# Design review: a minibinder for a conserved protein of Tepidicaulis marinus

Target, a conserved protein from Tepidicaulis marinus: MGDPMTDQASHDWDRIRILYELKRAGVASFYALDRSHKLPLSTCSKAASIPNTRGERVIAKALGRPPHQIWPSRYDAKGRRLRPQPAENYKQRAEGRHCQIGEAA

Starting binder, 77 residues: QLSEYQISLIKDKYQQKGEKELKKAMKKTKNKKYIKEYKKIIEEFYDRMEKDPNFEEIYKRFLKKIKKLKKKDKAKQ

Modelled complex:
């Protein structure tokens, strides 16, 4: 029996990988991406950590990749965005101190 | 000598620190006028970091501006 309980979020790209790939694509920062698309502050930065439809679309376009390649846990097998999102997807998790943005523990 | 990627990671870390401070300040304000002022301060902070790699000094000046606005905000209550 394999590990079918592997959290789908564990296959999502983390913030560091997203930023690395954005830099390779010529995007200097999440803020620069928000600015160039006239998005509210922190839109793309939030999408790296929690479900955010607009930020996901913008990041994916900048990377030339479908969003389900970047965040498999947020989409179904056909690439359609899950609605509703699993509650687990709203848990910011990278490191213990990562959740400080807009979240009190 | 840092690579461009390493510089991007450090910049991102300071931007996350700035977002945290902004969220704390905006959570305590009762006046929508000051919310606009807080957002202006962080946008100027981010704009500066895109042009100048002296992230620590830029961050320290950002904290001073936030502290100054917090005093004004509290005094108006």
């Amino acid at each position: 029996m394999g590990d079918p309980m592997t959290d789908q979020a564990s296959h999502d790209w983390d913030r560091i990988r997203i930023l690395y790939e954005l830099k390779r694509a010529g995007v200097a920062s999440f803020y620069a991406l928000d600015r160039s698309h006239k998005l509210p502050l922190s839109t793309c930065s939030k999408a790296a950590s929690i479900p955010n439809t607009r930020g996901e679309r913008v990041i994916a376009k900048a990377l030339g990749r479908p969003p389900h390649q970047i965040w498999p846990s947020r989409y179904d097998a056909k690439g359609r965005r899950l609605r509703p999102q699993p509650a687990e997807n709203y848990k910011q998790r990278a490191e213990g101190r990562h959740c400080q943005i807009g979240e009190a523990a | 000598q840092l690579s461009e990627y390493q510089i991007s990671l450090i910049k991102d870390k300071y931007q996350q620190k700035g977002e945290k401070e902004l969220k704390k300040a905006m959570k305590k304000t009762k006046n929508k006028k000051y919310i606009k002022e807080y957002k202006k301060i962080i946008e100027e902070f981010y704009d500066r970091m895109e042009k100048d790699p002296n992230f620590e000094e830029i961050y320290k000046r950002f904290l001073k501006k936030i502290k100054k606005l917090k005093k004004k905000d509290k005094a108006k209550q």

The site comprised the target's helical residues R15, I16, L19, Y20, K23, F30, Y31 and R35, with A28, S29, L41, S42 and E95 in loops. Binder helix 1 ran past the target's I16, L19 and Y20, while helix 2 faced S29, Y31, R35 and L41.

All structures and binding effects described here came from prediction, not from laboratory measurement. Each candidate carried two substitutions and was compared with the incumbent, the best design up to that point.

## The polar contacts and their neighbors

The first candidate changed D to H at position 12 and E to D at position 43. D12 had formed a salt bridge with the target's R15 and rested against L19; E43 had only grazed Y31 and L41. Predicted affinity turned out far lower. The model could not place the binder reliably, perhaps because histidine lacked the negative charge that suited R15.

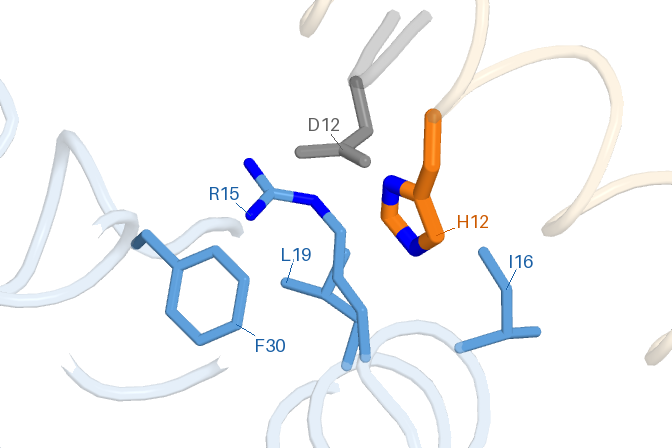
D to H at position 12 near the target's R15, I16, L19 and F30, with the old side chain gray, the new one orange and target residues blue. Each close-up shows one of several predicted models, with close polar atoms joined by dashes; only those that persist from model to model count as bonds in the text.

Next came K to Y at position 13 and K to E at position 39, where neither lysine had held a lasting contact with the target. The computed effect on binding was a large reduction. No dependable binding arrangement emerged, and the original contacts did not explain why.

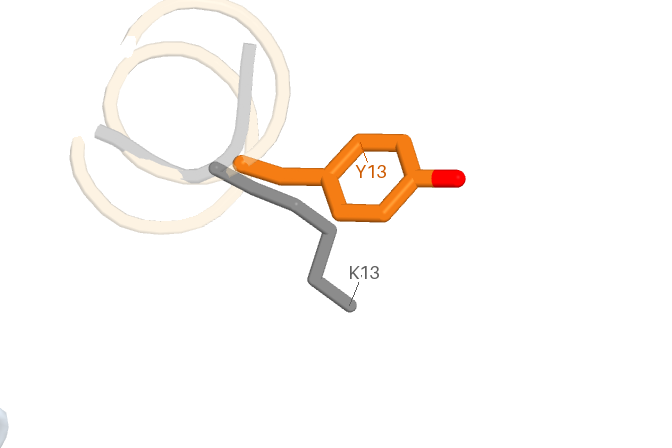
K to Y at position 13, overlaid on the earlier pose, with no target residue close enough to draw.

Q to W at position 15 was paired with E to S at position 50. Q15 had brushed the target's S29 and Y31, and E50 had hydrogen-bonded to S29. The pair made a much poorer predicted binder, with an uncertain placement. Tryptophan may have crowded the interface, or serine may have been too short to reach S29.

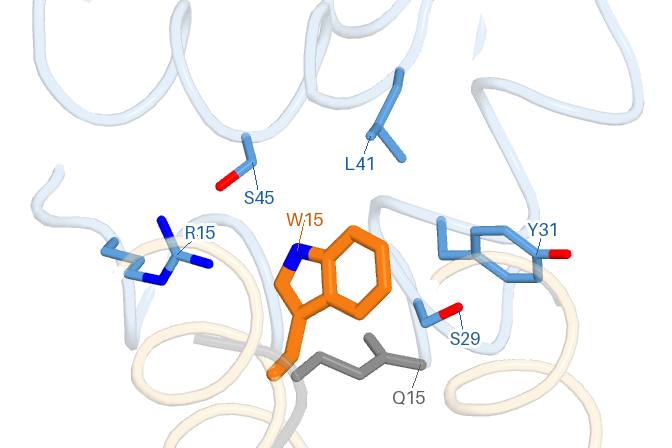
Q to W at position 15, with the target's R15, S29, Y31 and L41.

Another candidate took L to V at position 9 and D to I at position 12, altering the residues that met the target's I16 and R15, respectively. Modelled affinity fell sharply, and no trustworthy complex formed. Isoleucine could not pair with arginine, which again suggested a need for the acid, although valine may have contributed.

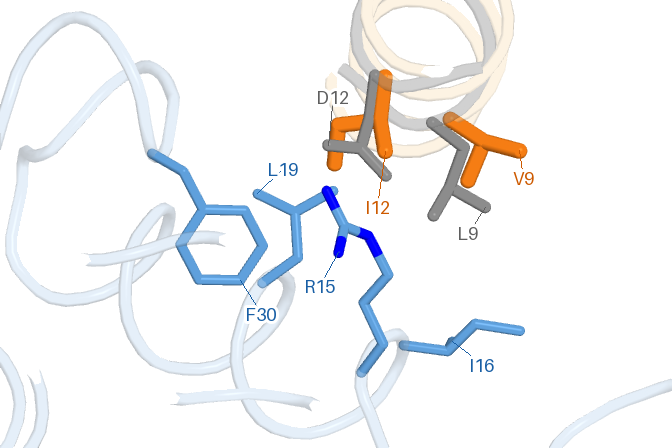
L to V at position 9 and D to I at position 12, overlaid on the earlier pose near the target's R15, I16, L19 and F30.

## Helix 1 along I16, L19 and Y20

Y to M at position 5 came with K to Y at position 11. Y5 had lain against the target's Y20, and K11 had just reached A28. The predicted effect was a large loss of binding, with the binder's position unresolved. Flexible methionine may have been a poor substitute for a flat ring.

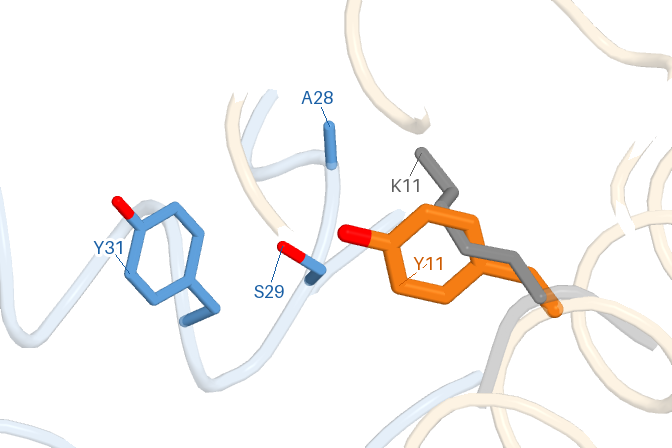
K to Y at position 11, overlaid on the earlier pose beside the target's A28, S29 and Y31.

Y to E at position 5 was then combined with K to A at position 23, a residue with no regular partner on the target. Relative to the incumbent, still the starting design, this was computed to be a far weaker binder. It found no convincing placement, plausibly because a charged side chain now faced a largely nonpolar patch.

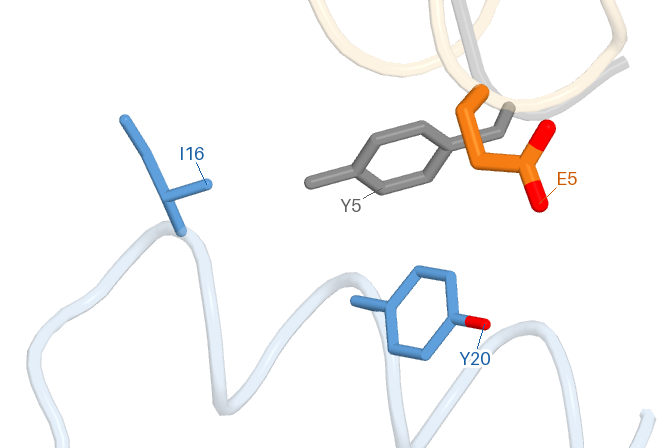
Y to E at position 5, overlaid on the earlier pose near the target's I16 and Y20.

The next pair was Y to F at position 5 and S to I at position 8. Beside the Y5 contact with the target's Y20, S8 had only skimmed L19, K23 and A28. Predicted affinity turned out far higher, and both substitutions were carried forward. The binder repositioned so that F5 lay against I16, L19 and Y20, and I8 against K23 and A28, while its E4 lost a salt bridge with K23. Removing two hydroxyls and enlarging position 8 probably let this face bury more nonpolar surface, though neither substitution was tested alone.

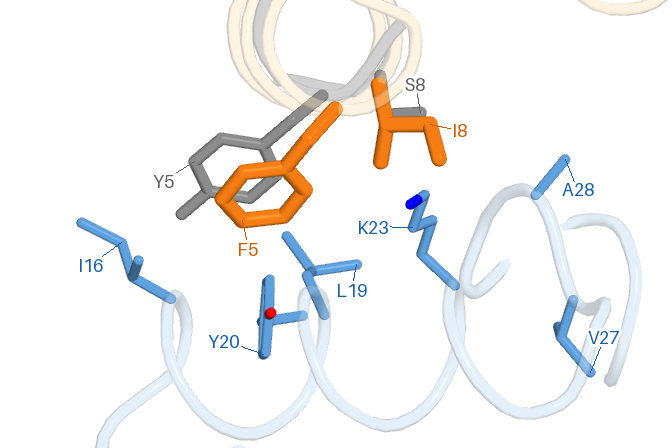
Y to F at position 5 and S to I at position 8, with the target's I16, L19, Y20, K23 and A28.

On that incumbent, I to L at position 8 joined Y to R at position 46. I8 had contacted the target's K23 and A28, and Y46 had covered Y31 and L41. The modelled effect on binding was a steep reduction. L8 met L19 and K23, while R46 hydrogen-bonded to the backbone of Y31 and lay against R35. As the binder moved, F5 left L19 and D47 left Y31. Replacing an aromatic ring with a positive charge near R35 was a likely cost.

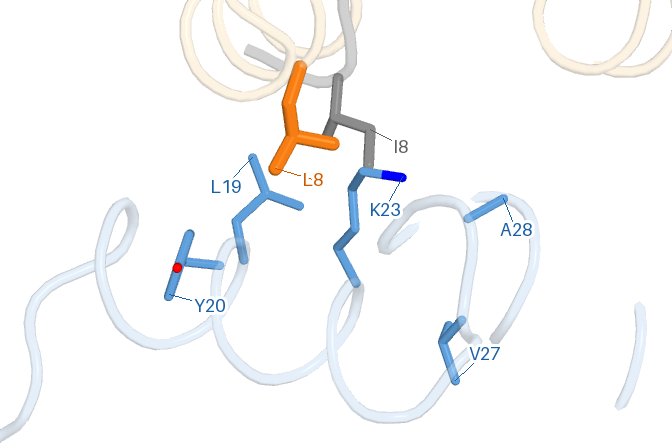
I to L at position 8, with the target's L19, Y20, K23 and A28.

## Around R15 and L41

L to A at position 9 and Q to D at position 16 altered residues that had rested on the target's I16 and R15, respectively. The result was a roughly equivalent predicted binder, and the incumbent stayed. A9 still reached I16, D16 formed a salt bridge with R15, and E4 regained its bridge with K23. In the adjusted pose, however, F5 lost I16 and L19, so gains and losses may have cancelled.

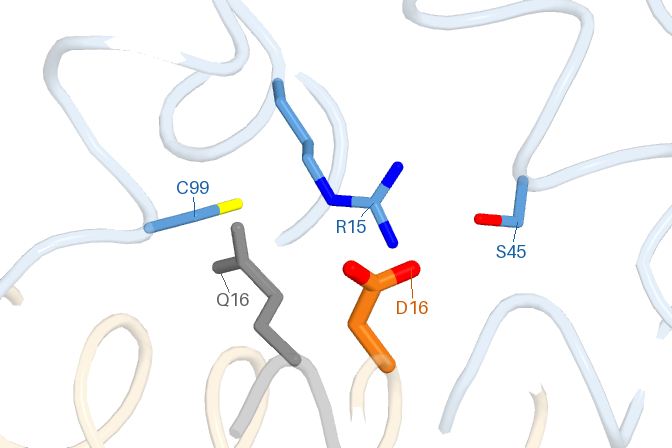
Q to D at position 16, with the target's R15, S45 and C99.

F to Y at position 5 accompanied D to E at position 12. F5 had spanned the target's I16, L19 and Y20, and D12 had engaged R15 and L19. Computed affinity came out far lower. E12 kept both partners, but the binder moved, Y5 retained only I16, and I8 left A28. Keeping the charge was not enough; the added hydroxyl or the longer acid may have displaced the helix.

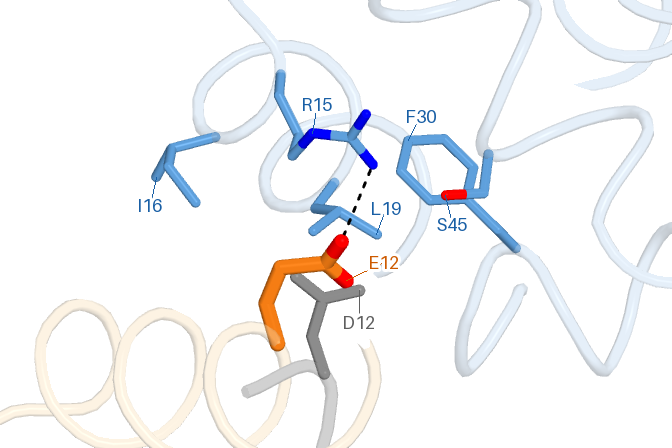
D to E at position 12, with the target's R15, I16, L19 and F30.

Next were E to A at position 19 and I to L at position 42. E19 had hydrogen-bonded to the target's S42, and I42 had made only glancing contact with L41. The predicted effect was a clear improvement, and this candidate became the incumbent. L42 settled against L41, A19 merely brushed S42, and F5 added a contact with K23. Leucine's shape may have fitted L41 better, and the hydrogen bond appeared dispensable, but the two effects could not be separated.

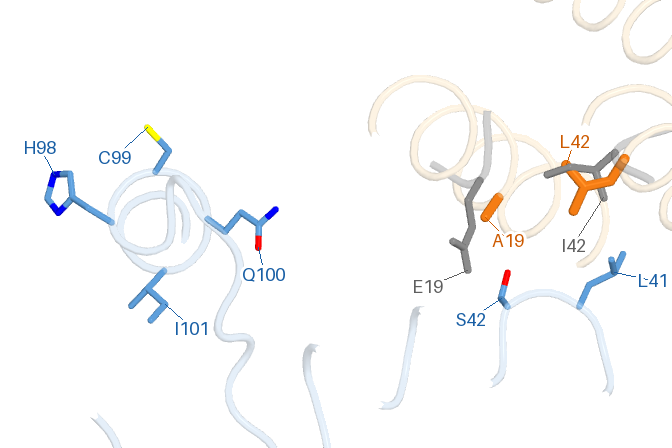
E to A at position 19 and I to L at position 42, with the target's L41, S42 and H98 to I101.

## Both helices, from Y20 to R35

F to E at position 5 was tried with E to P at position 50. F5 had contacted the target's I16, L19, Y20 and K23, while E50 had hydrogen-bonded to S29 and leaned on Y31. This made a much poorer binder in the model. The complex rearranged, leaving E5 with only I16 and P50 hardly reaching A28. Glutamate probably suited the nonpolar patch badly, and proline could neither make the S29 bond nor readily support a helix.

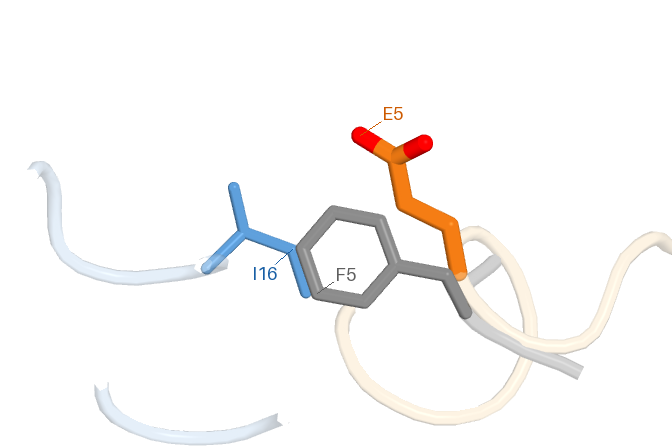
F to E at position 5 near the target's I16, with the old binder overlaid on the new pose.

F to Y at position 5 returned alongside D to A at position 47. D47 had tied helix 2 to the target through a hydrogen bond with Y31 and a salt bridge with R35. Predicted affinity dropped greatly. A47 held no stable contact, Y5 kept only I16, and the displaced binder lost the hydrogen bond from its K11 to the backbone of A28. Both helices seemed to have lost their grip.

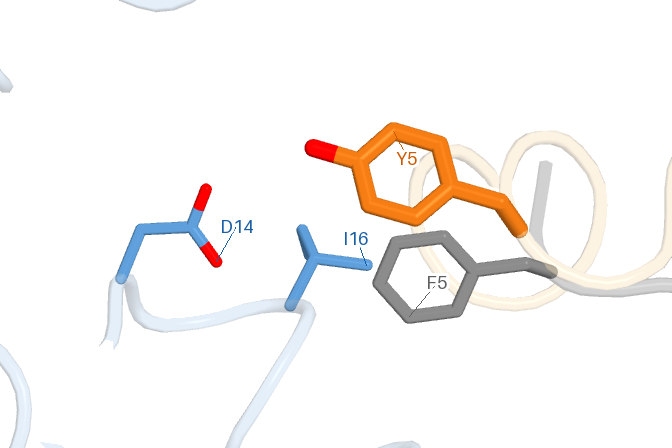
F to Y at position 5 near the target's D14 and I16, with the old binder overlaid on the new pose.

E to Y at position 4 and L to F at position 42 put rings where the binder had met the target's K23 and L41. The computed effect on binding was a large reduction. Both rings kept those partners, and Y4 added Y20, but F5 lost L19 and K23, and the binder's K11 came close to the like-charged K23. The extra bulk may have pushed the binder out of register.

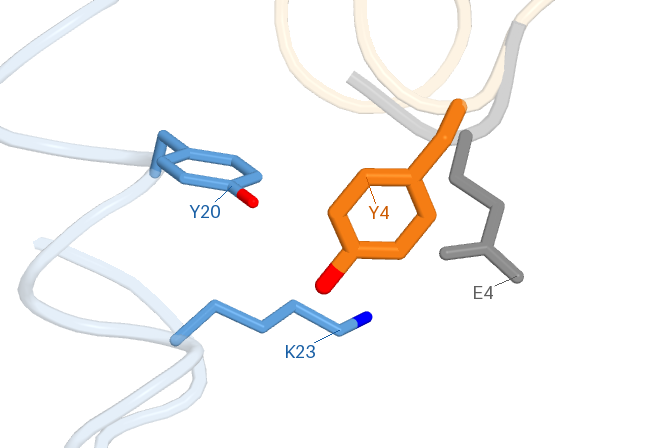
E to Y at position 4 near the target's Y20 and K23, with the old binder overlaid on the new pose.

E to A at position 4 was paired with E to I at position 43, replacing the glutamate against the target's K23 and the one skirting Y31 and L41. The candidate was predicted to bind about as well as the incumbent and was not kept. A4 scarcely reached K23, while I43 and K39 took over the L41 contact from L42. Neither glutamate appeared essential.

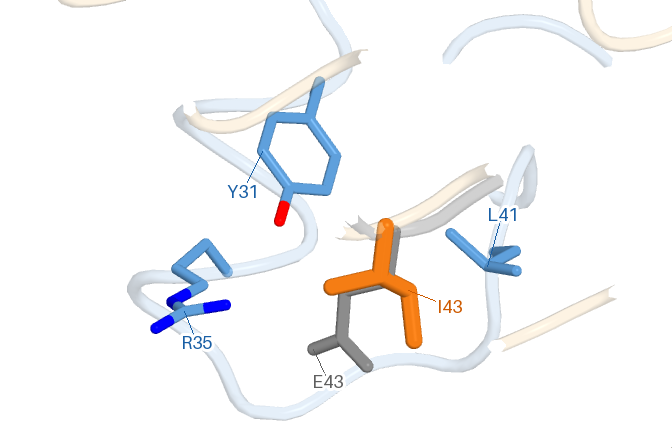
E to I at position 43, with the target's Y31, R35 and L41.

Another candidate made E to S at position 43 and E to D at position 50, shortening both the residue near the target's L41 and the partner of S29 and Y31. Modelled affinity was far lower. S43 hydrogen-bonded to R35, and D50 kept the S29 bond but rested on A28 instead of Y31. F5 lost L19 and K23, suggesting that shorter side chains made their bonds at the expense of helix 1's fit.

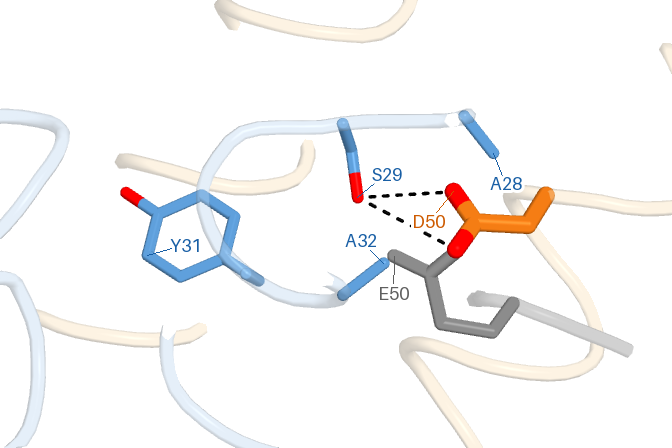
E to D at position 50, with the target's A28, S29, Y31 and A32.

D to Y at position 12 and D to T at position 47 replaced the partners of the target's R15 and R35. The predicted effect was a severe loss of binding. The model offered no credible placement, as might be expected when neither replacement could form a salt bridge.

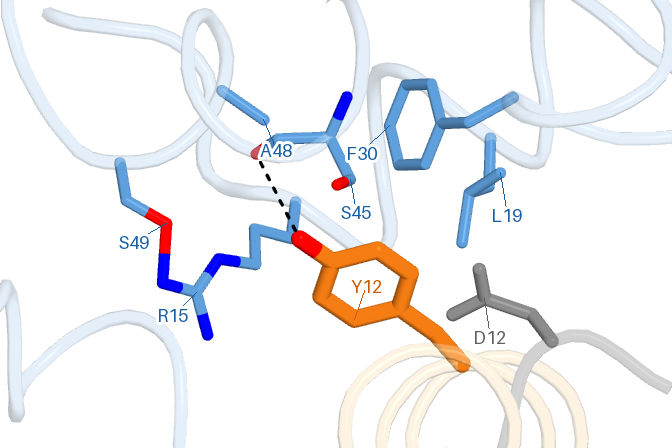
D to Y at position 12, with the target's R15, L19 and F30.

F to L at position 5 came with E to D at position 43, changing the ring on the target's nonpolar patch and the acid near Y31 and L41. The pair made a plainly poorer predicted binder. D43 gained a hydrogen bond to Y31 and a salt bridge with R35, but the binder shifted, L5 touched only Y20, and Y46 left L41. The new polar bonds apparently did not repay the lost packing.

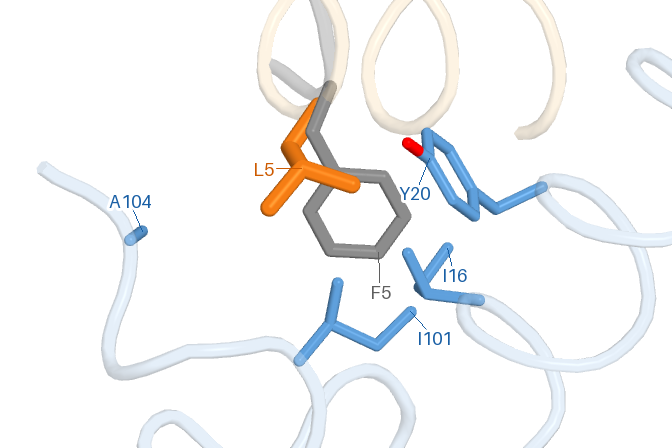
F to L at position 5 near the target's I16 and Y20, with the old binder overlaid on the new pose.

F to Y at position 5 was also combined with D to E at position 47, lengthening the acid that held the target's Y31 and R35. Computed affinity turned out far lower. Y5 reached only Y20, E47 had no lasting partner, and I8 and K11 both left A28. Charge alone seemed insufficient at position 47, though tyrosine could have driven the movement.

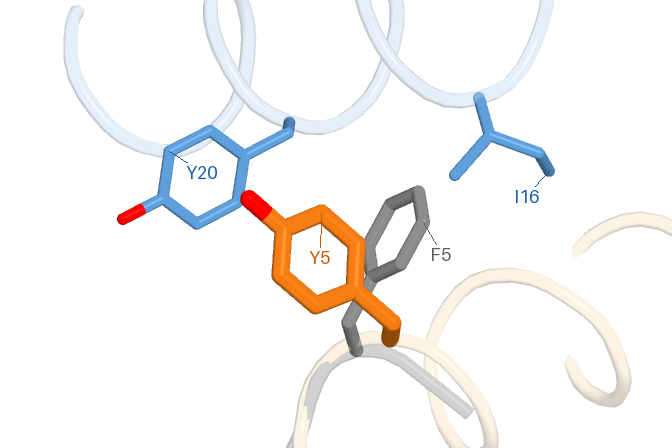
F to Y at position 5 near the target's I16 and Y20, with the old binder overlaid on the new pose.

## What the target favored

The best design carried Y to F at position 5, S to I at position 8, E to A at position 19 and I to L at position 42. It was predicted to bind far better than the start, with a confidently modelled interface.

Final binder: QLSEFQIILIKDKYQQKGAKELKKAMKKTKNKKYIKEYKKILEEFYDRMEKDPNFEEIYKRFLKKIKKLKKKDKAKQ

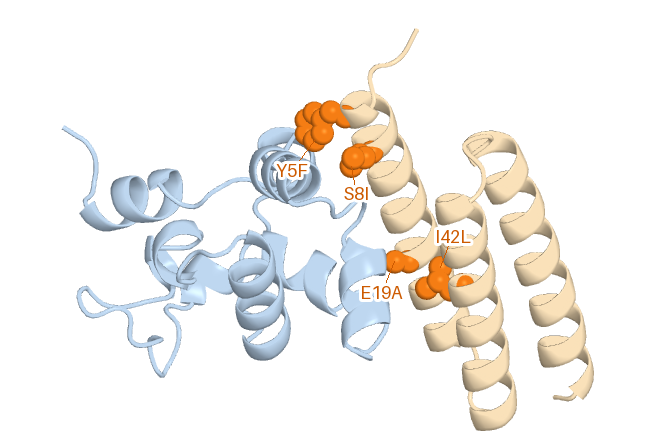
The final complex, with the target pale blue, the binder pale orange and side chains that differ from the start as orange spheres.

Because substitutions came in pairs, preferences at single positions remained inferences. On helix 1, the predictions favored phenylalanine at position 5 across the target's I16, L19, Y20 and K23, isoleucine at 8 against K23 and A28, and aspartate at 12 for R15, with the binder's K11 bonding to the backbone of A28. On helix 2, they favored leucine at 42 against L41, tyrosine at 46 over Y31 and L41, aspartate at 47 for Y31 and R35, and glutamate at 50 for S29 and Y31.

Binder positions 4, 9, 16, 19 and 43 each accepted a change in at least one pairing. The predictions argued against replacing F5, adding rings at positions 4 and 42 together, placing a positive charge at 46, and removing or resizing the acids at 12, 47 and 50. New polar bonds were not favored when they came at the cost of nonpolar packing.